A surface that mixes exposed hydrocarbon with charged side chains and free backbone groups poses a demanding chemical problem: a binder must bury the nonpolar parts without depriving the polar ones of partners. The target here, a coenzyme Q-binding protein COQ10 START domain-containing protein, presents such a surface where a helix meets a strand. The binder is a nanobody, numbered sequentially along its chain.

Target sequence: MLLFVRCVTMENAMPQISRTALVPYSAEQMYQLVNDVKSYPQFIPGCTGSRVLESGPTQMTAAVDVSKAGISKTFTTRNTLTSNQSILMHLVDGPFKKLMGGWKFTPLSADACRIEFHLDFEFTNKLIELAFGRIFKELASNMVQAFTTRAKEVYSVA

Starting nanobody: QVQLVETGGGLVQAGGSLRLSCAASGRGVNTATMAWFRQAPGTEREFVALISRGGSTEYADSVKGRFVISRDNDKNMAYLQMNSLKSEDTAIYYCGALILYYDDSRGQLDFGVYWGQGTQVTVSS

Predicted complex (target, then binder):
Amino acid sequence: MLLFVRCVTMENAMPQISRTALVPYSAEQMYQLVNDVKSYPQFIPGCTGSRVLESGPTQMTAAVDVSKAGISKTFTTRNTLTSNQSILMHLVDGPFKKLMGGWKFTPLSADACRIEFHLDFEFTNKLIELAFGRIFKELASNMVQAFTTRAKEVYSVA
Amino acid sequence: QVQLVETGGGLVQAGGSLRLSCAASGRGVNTATMAWFRQAPGTEREFVALISRGGSTEYADSVKGRFVISRDNDKNMAYLQMNSLKSEDTAIYYCGALILYYDDSRGQLDFGVYWGQGTQVTVSS
Repeated sequence: MLLFVRCVTMENAMPQISRTALVPYSAEQMYQLVNDVKSYPQFIPGCTGSRVLESGPTQMTAAVDVSKAGISKTFTTRNTLTSNQSILMHLVDGPFKKLMGGWKFTPLSADACRIEFHLDFEFTNKLIELAFGRIFKELASNMVQAFTTRAKEVYSVA
Repeated sequence: QVQLVETGGGLVQAGGSLRLSCAASGRGVNTATMAWFRQAPGTEREFVALISRGGSTEYADSVKGRFVISRDNDKNMAYLQMNSLKSEDTAIYYCGALILYYDDSRGQLDFGVYWGQGTQVTVSS
């Protein structure tokens, strides 16, 4: 019996996507970059549009368009903001039964931090997964790399 | 404007067979991926089978080897041949269609998923 393997692989607390990076930019710099949702289409592969629908000091509602091969879909999240520390995402609208997760920014020094991205999601049904699932999974799996690359473009040139 | 109408449900003894049909009409149905889902009382709607416009198929593990999905693109019909039926196959069977459409507000294609009203299949022991 592979009980130990089954227990590890069946733990419901593990997110579907979990990515971490150590970056030579402050937690503030990385938080500001990730929270700038309107810029996402400039550098996130597969993201073709974004809109901030509501914005406040502790929350933001944003819509993001994800596209491949001319086919696109929009999803909307409500983000709970803890300045320079975390961005928690909850589903408002989109092709999911559930979507939740977010970002954490942990200072390592004044000029370096650890960034973490965690996401747990389930598509509404198999047809939606067939149409959109690969594009979304690729986008979500590459988010940390997209932001670390963008940070080099935005902060290192100056 | 997309309509999906299922027929062919009914009562059948375990070990028997039924054939479900789904007639699709409306804009875009000729490009659809067609699918069958089912929902038993007290459960979530679950995937059964799908067939792309080009004929590629996929099946849930629980029905592989017993169910066969097919389509007639000229008539915009999808069919589910259900053989060797078991009591656990008792459910409302829904036809689903994945259809591309043009989203004028974004100037791009998008997709929709459409459902029929369902047909009851009851397998008695």

Every structure and binding outcome described here comes from computation, not experiment.

At the outset, the nanobody's framework and CDRs surround the target's helical K126 and L127. CDR3 reaches on to A131 and F132 and runs beside the target's G70–T74 segment. Each round is compared with the incumbent, the best design so far, and all substitutions are in the nanobody.

## Round 1: positions 58 and 109

E58→N + L109→P, when placed in the incumbent, is predicted to shift binding very unfavorably. In CDR2, E58 forms a salt bridge with the target's K126. In CDR3, L109 rests against target I71 and hydrogen-bonds, backbone to backbone, with G70 and S72. Asparagine lacks the charge and proline lacks a backbone NH, so either could be responsible. The variant cannot be placed reliably on the target.

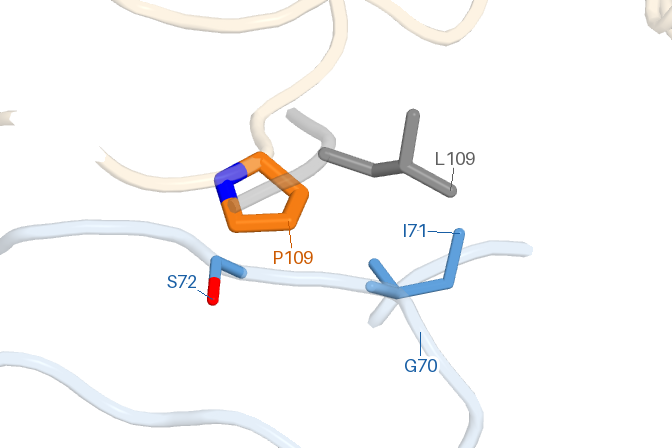
L109→P beside target G70, I71 and S72, with the old side chain gray, the new one orange and the target's residues blue. Dashes in these pictures mark polar contacts in a single prediction; only those that persist from model to model count as bonds in the text.

## Round 2: positions 33 and 98

T33→S + L98→F is expected to weaken binding greatly, and its pose is uncertain. T33, in CDR1, only grazes target L127 and L130, whereas L98, in CDR3, lies against L127 and A131. A rigid ring may crowd this spot, although the effect of serine cannot be separated out.

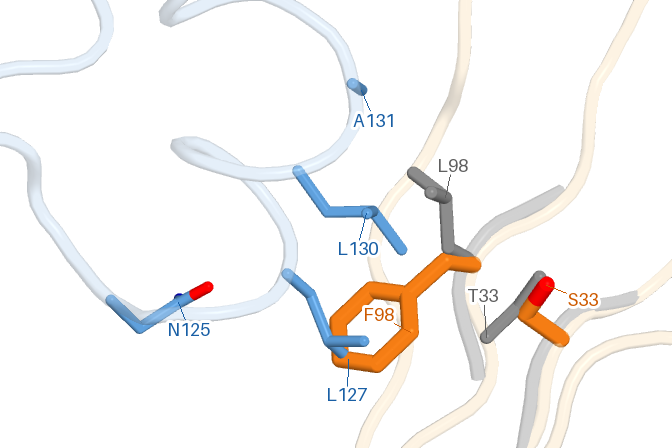
T33→S + L98→F overlaid on the earlier pose, near target L127, L130 and A131.

## Round 3: positions 98 and 113

According to the prediction, L98→I + V113→W makes the binder far worse at holding the target. Both original CDR3 residues touch target L127, and V113 also meets I128. No dependable complex emerges. Since the replacements remain hydrophobic, shape is the likelier problem: isoleucine branches closer to the backbone, and tryptophan is much larger than valine.

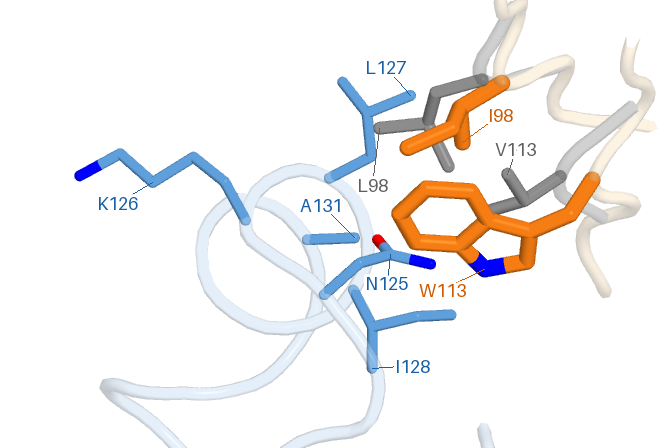
L98→I + V113→W superimposed on the earlier pose, near target L127, I128 and A131.

## Round 4: positions 108 and 113

Introducing Q108→N + V113→W shifts predicted binding sharply for the worse, again without a credible pose. Q108, in CDR3, hydrogen-bonds to target S72, which the shorter asparagine might not reach. The recurrence of tryptophan suggests limited room beside L127 and I128, though it is never tested alone.

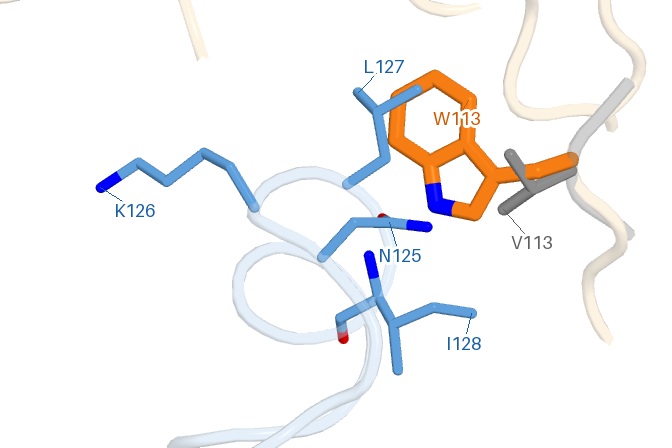
V113→W overlaid on the earlier pose, beside target N125, K126, L127 and I128.

## Round 5: positions 30 and 100

N30→S + L100→Y is expected to improve binding, and both substitutions enter the incumbent. Position 30, in CDR1, has no stable target contact in either form. In CDR3, L100 touches target I71, while Y100 reaches A131 as well. The ring thus spans strand and helix, a plausible source of the gain.

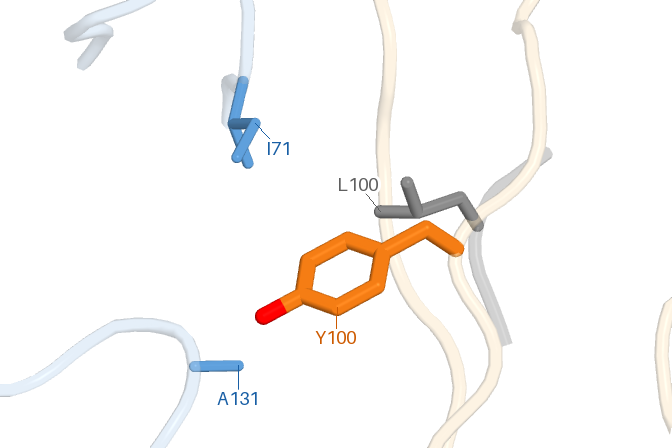
L100→Y with target I71 and A131.

## Round 6: positions 98 and 106

According to the prediction, L98→V + R106→L leaves the binder much less able to hold the target, with no trustworthy pose. L98 now contacts target L127, L130 and A131, and valine may be too short to do so. Leucine at CDR3 position 106 cannot reproduce the arginine side chain's hydrogen bonding near target S72. Either loss could matter.

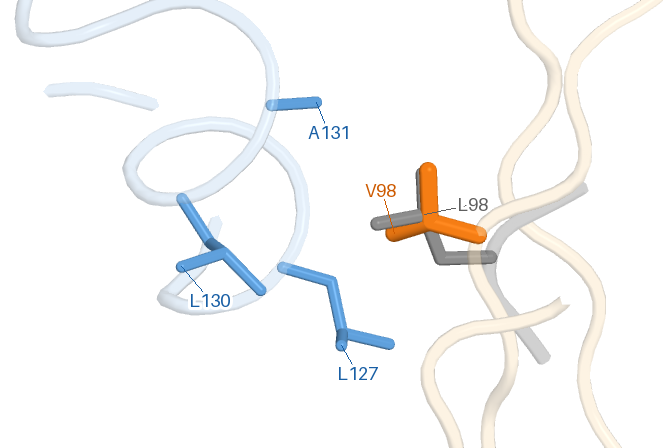
L98→V facing target L127, L130 and A131.

## Round 7: positions 52 and 112

S52→R + G112→D, when placed in the incumbent, favorably shifts predicted binding and is carried forward. Neither original residue has a steady target contact. R52, in CDR2, merely brushes target L130, but D112, in CDR3, forms a salt bridge with K73, the lysine that the nanobody's D110 also pairs with. Nanobody Q108 and L109 gain hydrogen bonds to target S67 and S72, respectively. The added charge pairing is an attractive explanation, but it is not isolated.

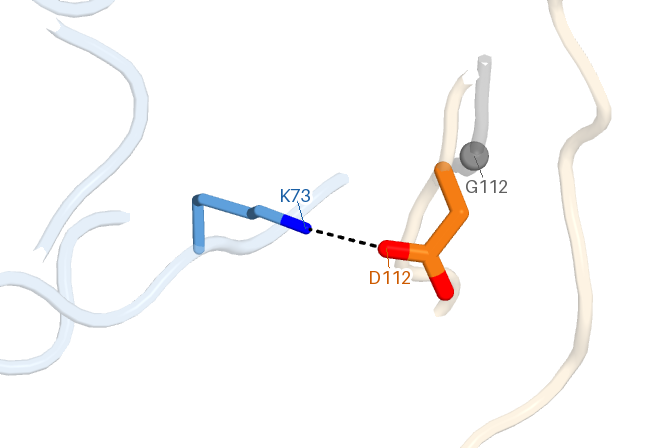
G112→D beside target K73.

## Round 8: positions 33 and 52

T33→D + R52→E is expected to weaken binding. Both positions go from glancing contact to closer packing against target L130, yet this places carboxylates beside a leucine. The cost of stripping water from charges that gain no partner may outweigh the extra contact.

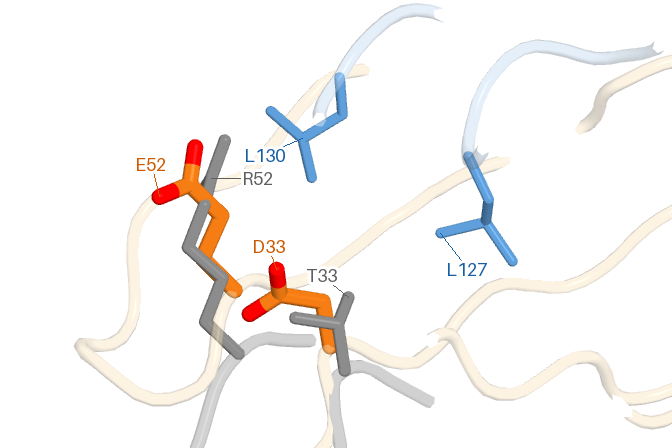
T33→D + R52→E near target L127 and L130.

## Round 9: positions 31 and 54

According to the prediction, T31→S + G54→D makes the binder no better or worse at holding the target. These CDR1 and CDR2 positions make no lasting target contact before or after, which probably explains the indifference. The incumbent stands.

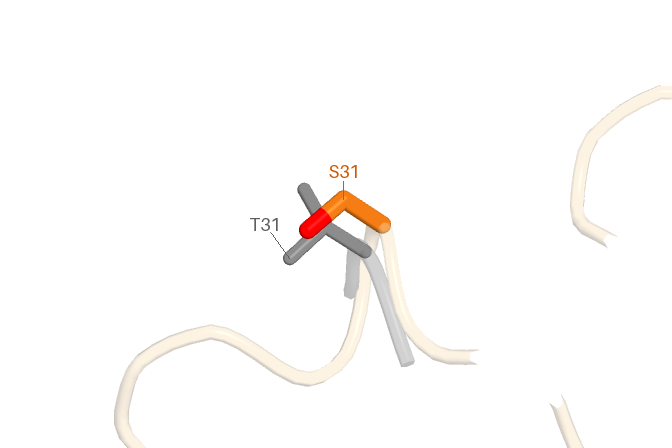
T31→S, with no target residue close enough to be drawn.

## Round 10: positions 50 and 109

In the incumbent, L50→G + L109→V unfavorably shifts computed binding. L50, in CDR2, packs against target K126 and L127, whereas glycine only skims L130. V109 retains backbone bonding to target S72 but loses G70 and I71. The nanobody's framework E44 also loses its salt bridge to target K97. New contacts with L130 and A131 apparently fail to compensate for these losses.

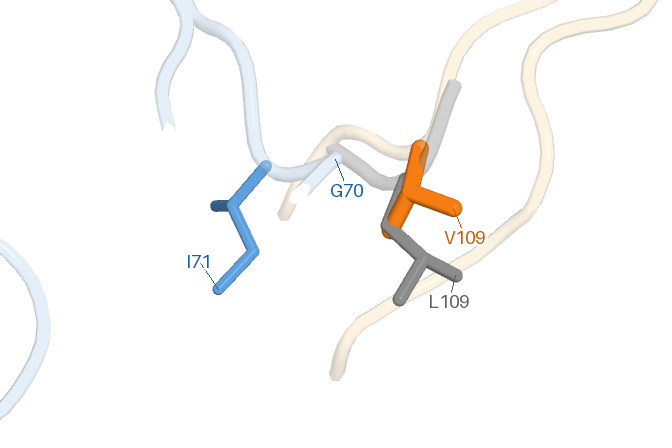
L109→V beside target G70 and I71.

## Round 11: positions 108 and 109

Q108→V + L109→Y is expected to improve binding, and the variant becomes the incumbent. V108 still rests on target S72 but gives up the hydrogen bond to S67. Y109 preserves the backbone pairing with G70 and S72 and the packing against I71. No new contact explains the gain, although valine and tyrosine both suit extended backbones and might steady this stretch.

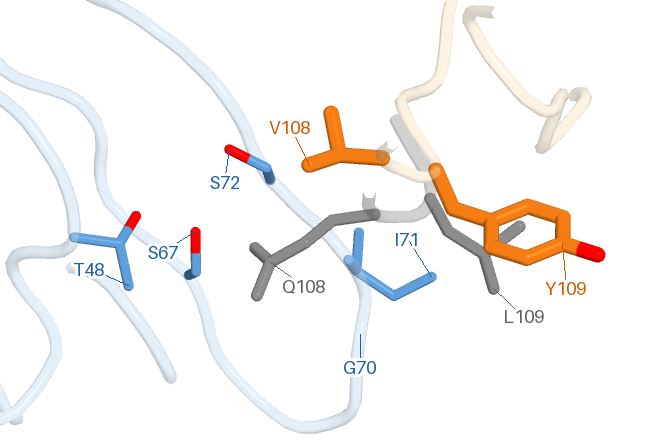
Q108→V + L109→Y near target S67, G70, I71 and S72.

## Round 12: positions 52 and 108

According to the prediction, R52→M + V108→S leaves the binder's hold about the same, so neither is retained. M52 sits more closely against target L130, S108 exchanges packing on S72 for a hydrogen bond, and nanobody R106 gains a hydrogen bond to target T74. Unless opposing effects cancel, neither the charge at 52 nor the hydrophobicity at 108 appears essential.

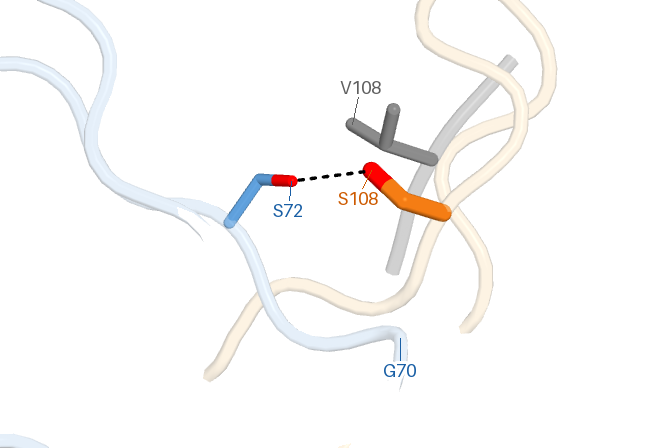
V108→S beside target G70 and S72.

## Round 13: positions 58 and 100

E58→R + Y100→L, when placed in the incumbent, is predicted to shift binding strongly for the worse. R58 loses the salt bridge to the now like-charged target K126 and instead hydrogen-bonds to the L130 backbone. L100 keeps target I71 but loses A131. Nanobody L50 also moves from K126 to L130, and Y109 leaves I71. Charge reversal and the smaller side chain may both contribute to this rearrangement.

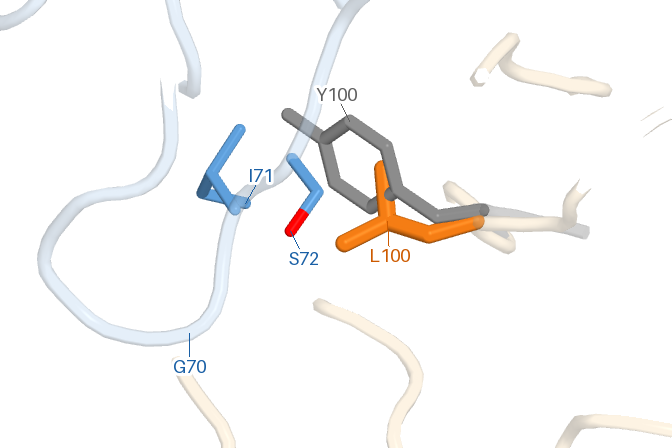
Y100→L near target G70, I71 and S72, with the old binder overlaid on the new pose.

## Round 14: positions 108 and 111

V108→Y + F111→Y is expected to weaken binding severely, and no reliable pose is found. F111, in CDR3, nestles among target I71, K73, I128, A131 and F132, with a backbone hydrogen bond to K73. A hydroxyl in this largely nonpolar pocket could be both crowded and unpaired, though the added bulk at 108, beside target S72, may share the blame.

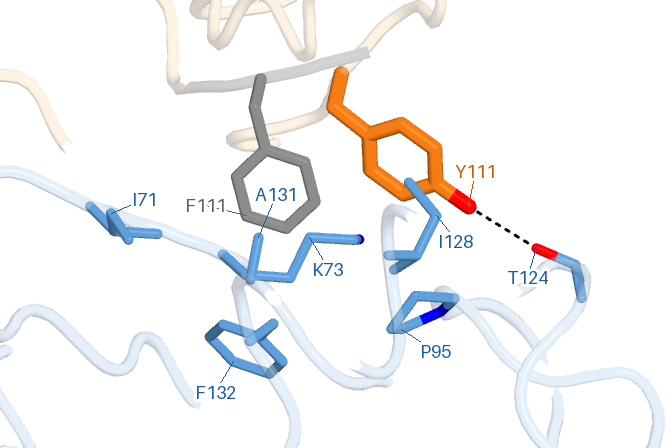
F111→Y among target I71, K73, I128, A131 and F132.

## Round 15: positions 96 and 100

According to the prediction, G96→S + Y100→K makes the binder far worse at holding the target. Position 96, at the base of CDR3, grazes target L127 in both forms. K100 retains I71 but, like leucine, misses A131, and it brings a charge to a nonpolar patch. That is a plausible cause, although serine might also disturb the loop.

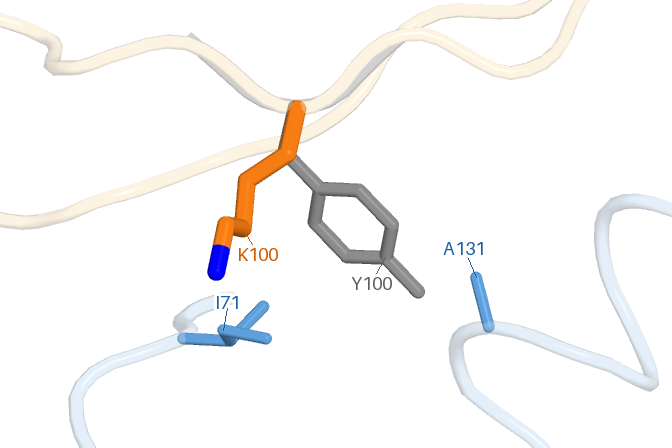
Y100→K with target I71 and A131.

## What the predictions favor

The best design overall comes from round 11 and carries N30→S + S52→R + L100→Y + Q108→V + L109→Y + G112→D. It is predicted to bind far better than the starting nanobody, with a confidently modelled interface.

Final nanobody: QVQLVETGGGLVQAGGSLRLSCAASGRGVSTATMAWFRQAPGTEREFVALIRRGGSTEYADSVKGRFVISRDNDKNMAYLQMNSLKSEDTAIYYCGALIYYYDDSRGVYDFDVYWGQGTQVTVSS

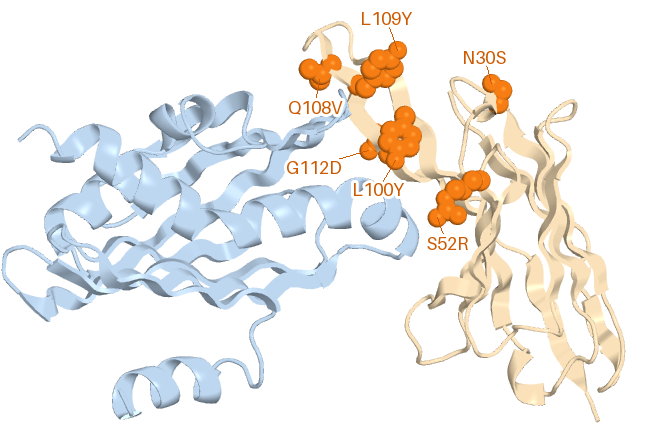
The final complex, with the target pale blue, the nanobody pale orange and side chains that differ from the start as orange spheres.

Because substitutions come in pairs, the preferences at single positions remain inferences. The predictions favor a fitted hydrophobic center: nanobody A35, F37, L98 and V113 around target L127, F111 in the pocket between strand and helix, and Y100 spanning I71 and A131. Position 109 favors leucine or tyrosine, which cover target I71 while the backbone pairs with G70 and S72. Position 108 accepts valine or serine.

Around this center, the target's lysines call for acidic partners: E58 for K126, supported by packing from F47 and L50; D110 and D112 for K73; and E44 for K97. The predictions argue against reshaping L98, enlarging V113, adding a hydroxyl to F111, removing the L50 side chain or the E58 charge, placing proline or valine at 109, and setting unpaired charges against target L130 or I71.